# Editing a minibinder against a DUF458 protein

The target is a DUF458 domain-containing protein from the Parcubacteria group.

Target sequence: MDDLFYGGEGQRLGKEELVENIRLFMSHNPEAFYKIIIGSDSQLFPDHNADFVTAVVVHRVGNGGRYFWRRTNGKKFYTLRDRIIEEVMLSLNTAIDLLQILREKIELKFDFEVHVDIGEHGKSSSLISEVTGMIRAYNFSFKTKPESYAASSVADKHV

Starting binder: SEYARIMRRVAAPVASVLLIEFAESLAREGVDPSVINDIRAIMAEVLGNPRPNFSELFDRIESLLEGYDPRLAERLRRTRREFEDMFGDVDQ

Predicted structure:
Amino acid sequence: MDDLFYGGEGQRLGKEELVENIRLFMSHNPEAFYKIIIGSDSQLFPDHNADFVTAVVVHRVGNGGRYFWRRTNGKKFYTLRDRIIEEVMLSLNTAIDLLQILREKIELKFDFEVHVDIGEHGKSSSLISEVTGMIRAYNFSFKTKPESYAASSVADKHV
Amino acid sequence: SEYARIMRRVAAPVASVLLIEFAESLAREGVDPSVINDIRAIMAEVLGNPRPNFSELFDRIESLLEGYDPRLAERLRRTRREFEDMFGDVDQ
Repeated sequence: MDDLFYGGEGQRLGKEELVENIRLFMSHNPEAFYKIIIGSDSQLFPDHNADFVTAVVVHRVGNGGRYFWRRTNGKKFYTLRDRIIEEVMLSLNTAIDLLQILREKIELKFDFEVHVDIGEHGKSSSLISEVTGMIRAYNFSFKTKPESYAASSVADKHV
Repeated sequence: SEYARIMRRVAAPVASVLLIEFAESLAREGVDPSVINDIRAIMAEVLGNPRPNFSELFDRIESLLEGYDPRLAERLRRTRREFEDMFGDVDQ
């Protein structure tokens, strides 16, 4: 039910309107190389309520881009692990929701990625393994911080 | 304000995307992995802050690259302009 996005100029967009905005942006420079990248970030408040932002970044490689975002809140988090997992789930759910529409509506080629931020402290922990397992279940390309990359080419399957 | 707080939160993943793409381009060109790791360390420190300072983020990475290869610092300034075109003065 929480499928409303915002553009960089404050415009309110449903999923279909967001994809149309991306299509129009790409259509003005159809020869450029495009990546569509989804990532989330969060802030924890003293009352343990957490505020999440999921960003959809359309990067025109070497030449700027556009971004769109969605906010999620109202749930409490008591561990860093659970908050990071929620960030990943929000990014993956957003990716699932948008990729099908993107492929249906956009004739131009683009790469599609999900970026996750595990932090230096989670780098070699069970958290990295758990996050990697979640992402593999959805078969997406992803990058972590610190940088690691497991190729899962959803865009390659489209073509 | 609440809007400014939200925009700083939106800017964090966008800056991360842009800087990851920048660092990957340097890695593909064979830039010393220690420089790449130093970029990542600056990112982790600044973006891990509950209230990131994006000017500090780019200033520190520019300073690092200026000491290593001024041409790479100039390339980072292009990435910085991309970010600033998206967000303006988000540190307010």

All structures and binding effects described here are computed predictions, and none has been measured in an experiment.

## 1. E21R and A44S

Q: Binder E21 forms salt bridges with target K35 and K143, while binder A44 grazes target E120. What do E21R and A44S do?

A: The mutant ranks far lower than the start, which remains the current lead. No reliable pose emerges. Arginine probably repels the lysines, though the paired edits cannot be separated.

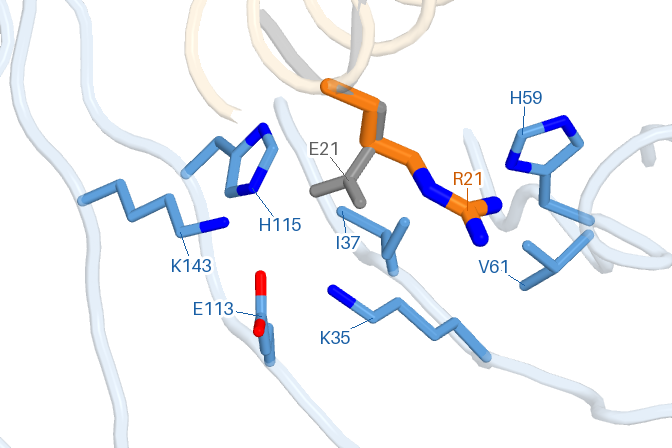
E21R, overlaid on the earlier pose near target K35 and K143, with the old side chain gray, the new one orange and target residues blue. Here and below, any dashes link polar atoms that lie close in one sampled model; the text goes by what most predictions agree on, which may be fewer bonds.

## 2. V10M and L47E

Q: Binder V10 nestles against target V53, Y67 and W69, while binder L47 has no lasting target contact. How do V10M and L47E fare?

A: They rank far worse, leaving the binder's placement uncertain. Methionine may crowd the hydrophobic patch, or glutamate may unsettle the binder's second helix.

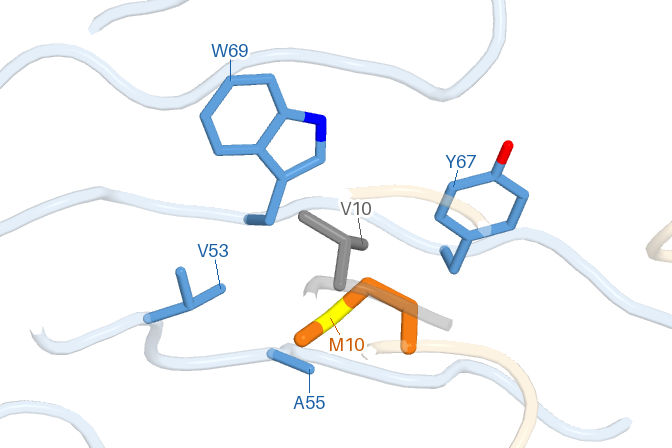
V10M beside target V53, A55, Y67 and W69.

## 3. S16A and R40E

Q: Binder S16 hydrogen-bonds to target K145, and binder R40 brushes target E147. What follows from S16A and R40E?

A: This pair ranks far lower. Alanine loses the hydrogen bond, and glutamate only skims target P146 and Y149. The missing hydroxyl or repulsion from target E147 could be responsible.

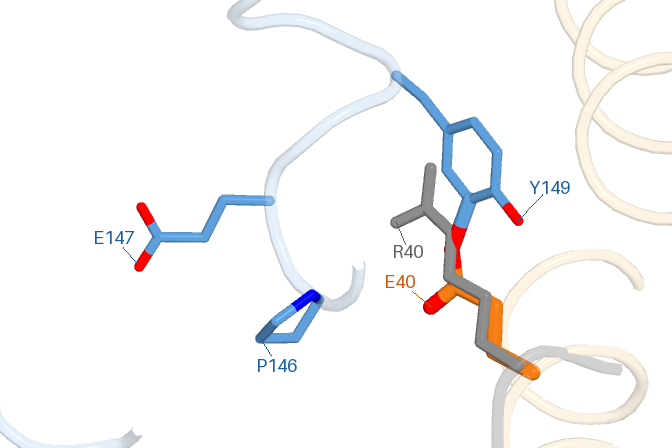
R40E near target P146, E147 and Y149.

## 4. L18S

Q: Binder L18 rests against target H59. What happens with L18S alone?

A: The mutant ranks far worse and has no dependable pose. Small, polar serine probably cannot replace leucine's hydrophobic packing, and it is also less inclined to form a helix.

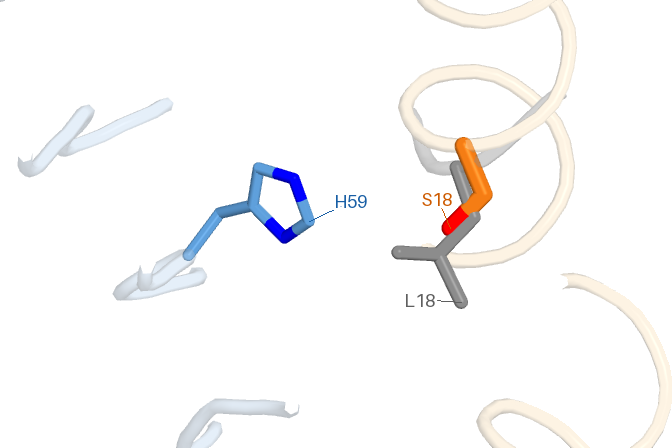
L18S next to target H59.

## 5. E2K and I20T

Q: Binder E2 makes a salt bridge with target R71, and binder I20 lies against target H115 and K145. Where do E2K and I20T rank?

A: Far below the current lead. The binder shifts, and neither new residue keeps a steady hold on the target. Charge reversal and lost hydrophobic surface may both contribute.

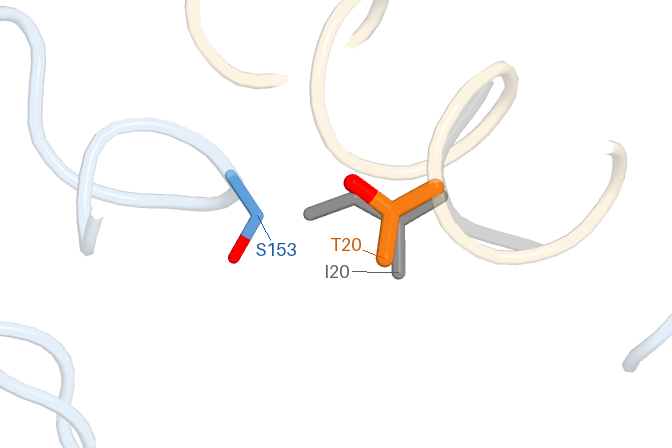
I20T near target S153, with the old binder overlaid on the new pose.

## 6. V10A and E82I

Q: Binder V10 touches target V53, Y67 and W69, while binder E82, in helix 4, hydrogen-bonds to target H59 and the G64 backbone. What about V10A with E82I?

A: The combination ranks far lower, with no clear docking arrangement. Alanine may underfill a site suited to valine, and isoleucine's side chain cannot hydrogen-bond, but neither edit is tested alone.

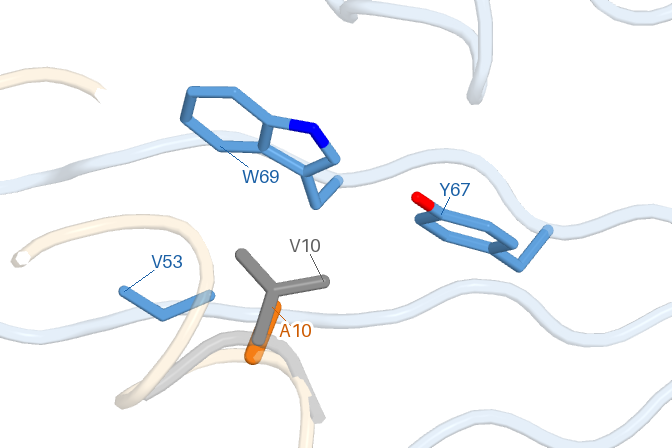
V10A beside target V53, Y67 and W69.

## 7. V14I

Q: Binder V14 sits against target V57 and Y67. What does the extra carbon of V14I do?

A: The mutant ranks far worse. Isoleucine keeps those neighbors, but the pose moves, separating binder R9 from target Q43 and binder V10 from target V53. This suggests little spare room at position 14.

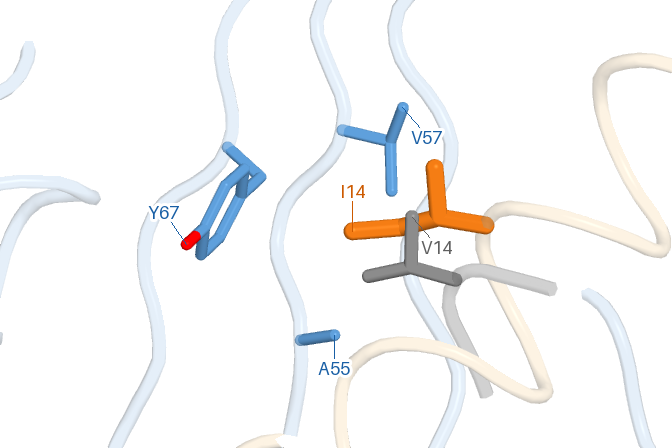
V14I with target A55, V57 and Y67.

## 8. A44R and F87S

Q: Binder A44 just reaches target E120, and binder F87 leans on target Y67. How do A44R and F87S compare with the current lead?

A: They rank lower. Arginine only grazes target E120 and P146, while serine scarcely meets target Y67. Lost packing against that aromatic ring is a plausible cause, though either edit could matter.

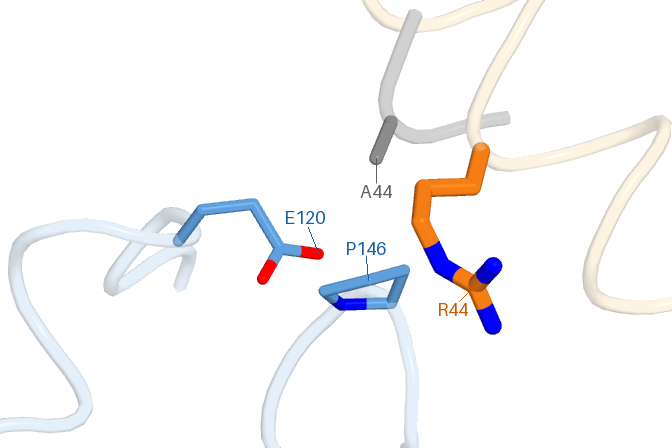
A44R near target E120 and P146.

## 9. E82P

Q: Binder E82 hydrogen-bonds to target H59 and the G64 backbone. What is the effect of E82P?

A: It ranks far lower. Proline makes only glancing contact with target G64 and Y67, and the binder shifts. Besides removing the hydrogen bonds, proline probably distorts helix 4 because it lacks a backbone amide hydrogen.

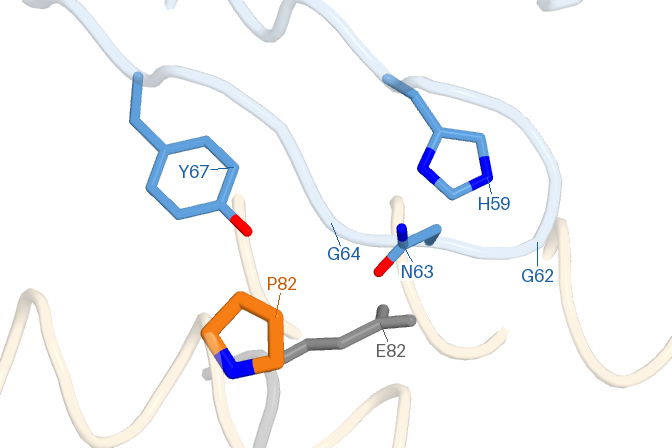
E82P near target H59, G64 and Y67.

## 10. E2R and R5L

Q: Binder E2 pairs with target R71, while binder R5 hydrogen-bonds to target Q43 and forms a salt bridge with D51. What comes of E2R and R5L?

A: The mutant ranks worse. Neither replacement engages the target consistently, suggesting that complementary charges help secure the start of helix 1.

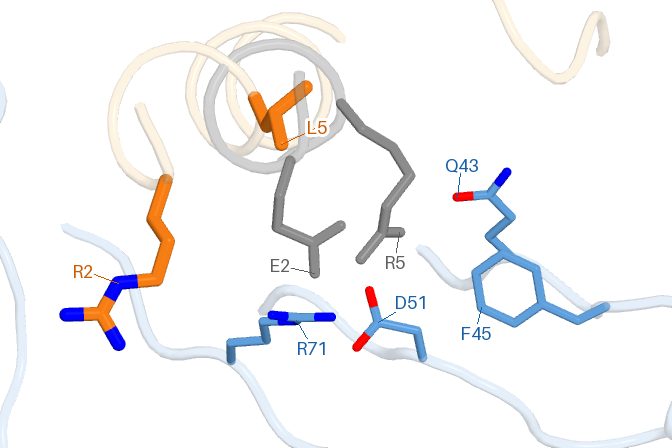
R5L and E2R with target Q43, F45, D51 and R71.

## 11. E21Q and F87Q

Q: Binder E21 pairs with target K35 and K143, and binder F87 contacts target Y67. How do E21Q and F87Q perform?

A: Together they rank far worse, and the complex cannot be modelled with confidence. Glutamine keeps glutamate's shape without its charge and is much more polar than phenylalanine, so both sites may suffer.

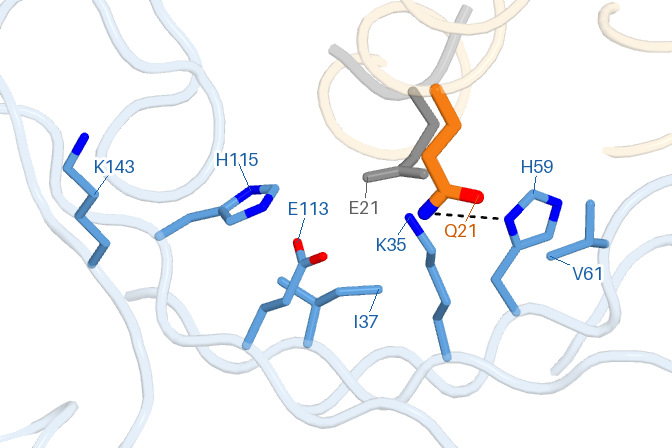
E21Q among target K35, H59, E113 and K143.

## 12. P50E and R75Q

Q: Neither binder P50, in a loop, nor binder R75, in helix 4, touches the target steadily. What do P50E and R75Q bring?

A: The mutant ranks higher, so both edits enter the current lead. The new glutamate brushes target Q43, L44 and R83. Binder E24 gains a salt bridge to target K35, while binder E21 loses its bridge to target K143. These contacts do not clearly explain the gain.

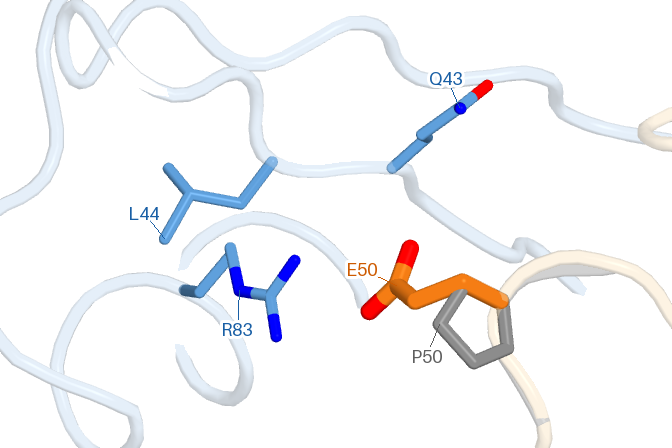
P50E near target Q43, L44 and R83.

## 13. P13H

Q: Binder P13, within helix 1, meets target D41 and A55. Where does P13H rank?

A: Higher, and the edit joins the current lead. Histidine keeps those contacts, reaches target S40 and hydrogen-bonds to target K145. The pose shifts, and binder R9 gains a salt bridge to target D51. The polar ring probably suits this charged neighborhood, and removing proline may also steady the helix.

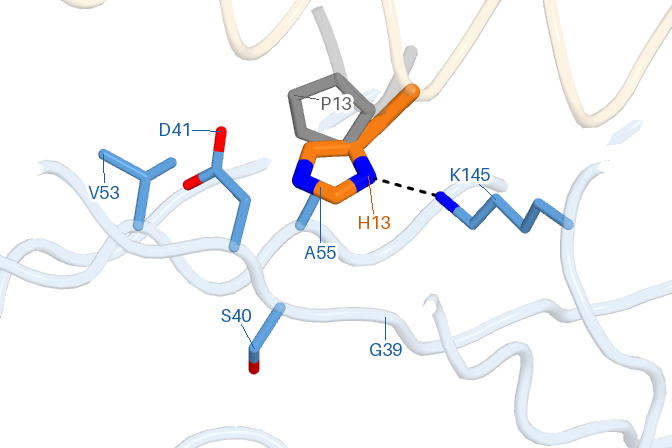
P13H with target S40, D41, A55 and K145.

## 14. I6R and E21R

Q: Binder I6 lies against target W69 and R71, while binder E21 now pairs with target K35 and touches H59 and V61. What happens with I6R and E21R?

A: The mutant ranks far below the current lead and yields no trustworthy pose. Both arginines would face positive target residues, making repulsion a likely cause.

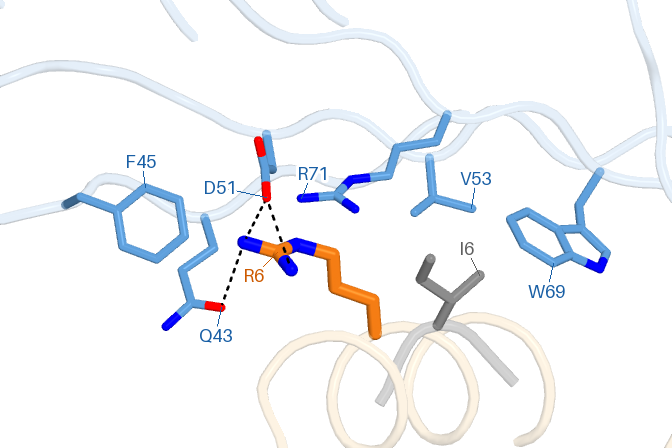
I6R near target V53, W69 and R71.

## 15. E82Y and F87M

Q: Binder E82 now hydrogen-bonds to target H59 and the backbone of G62, N63 and G64. Binder F87 rests on target Y67. How do E82Y and F87M fare?

A: They rank better, and both carry forward. Tyrosine hydrogen-bonds to target N63 and lies against N63 and G64, while methionine maintains contact with target Y67. A flat ring may suit the glycine-rich turn, though neither edit can take sole credit.

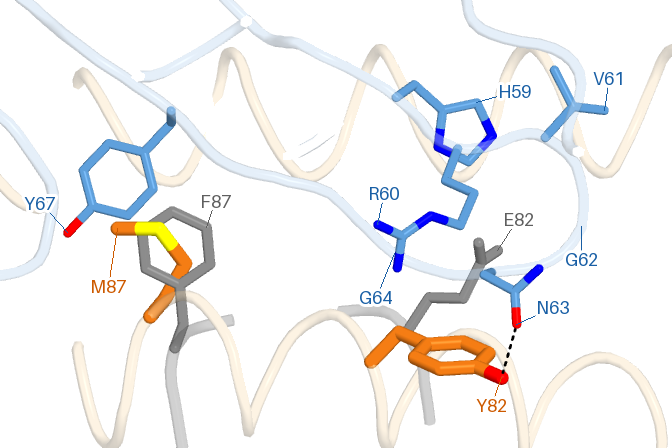
E82Y and F87M with target H59, N63, G64 and Y67.

## 16. R9G and Y82W

Q: Binder R9 forms salt bridges with target D41 and D51, and binder Y82 hydrogen-bonds to target N63. What do R9G and Y82W change?

A: The mutant ranks lower, so the current lead stands. Glycine hardly reaches target D41, and tryptophan covers target G62 through G64 without the hydrogen bond. Binder H13 also loses its bond to target K145. The lost polar contacts, or glycine's flexibility, may explain the drop.

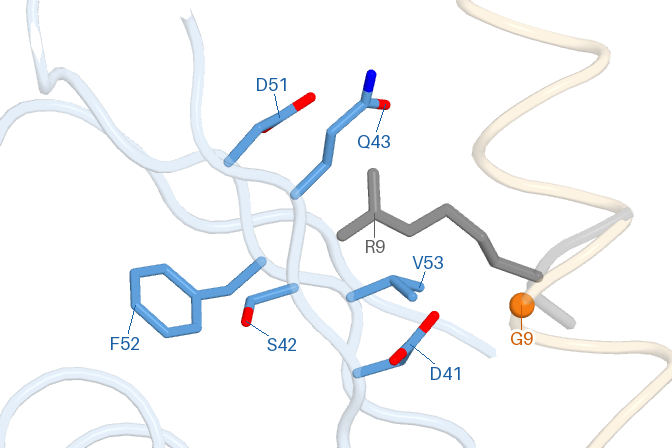
R9G near target D41, Q43, D51 and V53.

## What this target wants from a binder

The best design carries P13H, P50E, R75Q, E82Y and F87M. It ranks far higher than the start, and its interface is confidently predicted.

Final binder: SEYARIMRRVAAHVASVLLIEFAESLAREGVDPSVINDIRAIMAEVLGNERPNFSELFDRIESLLEGYDPRLAEQLRRTRRYFEDMMGDVDQ

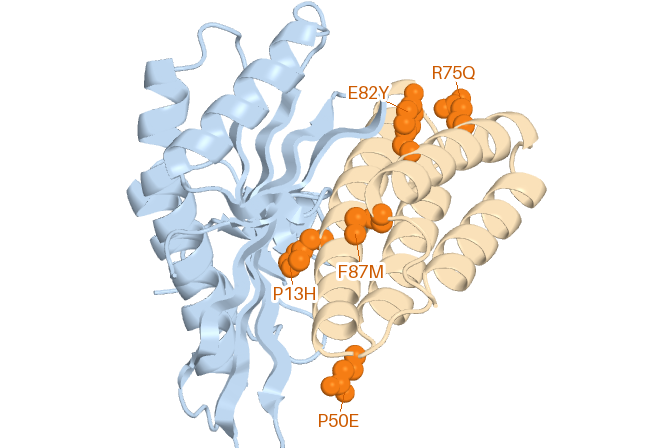
The final complex, with the target pale blue, the binder pale orange and side chains that differ from the start as orange spheres.

The predictions favor a first helix whose hydrophobic face fits closely against the target's strands. Binder I6, M7, V10 and V14 cover the area around target Y67 and W69, while binder V17 and L18 meet target H59. Single edits give the clearest preferences: histidine over proline at binder position 13, valine over isoleucine at 14, and leucine over serine at 18.

Around that face, the predictions favor complementary charges, although this evidence comes from paired edits. Binder R5 and R9 face the target's acidic D41 and D51 patch, binder E21 and E24 face its K35 and K143 patch, and binder E2 pairs with target R71. In helix 2, binder R40 meets target E147. Helix 4 does best with tyrosine at 82 alongside hydrophobic methionine at 87.

The predictions argue against proline at binder position 82, and mutants that remove those charge pairs, resize V10, trim S16 or I20, or make position 87 polar all rank lower.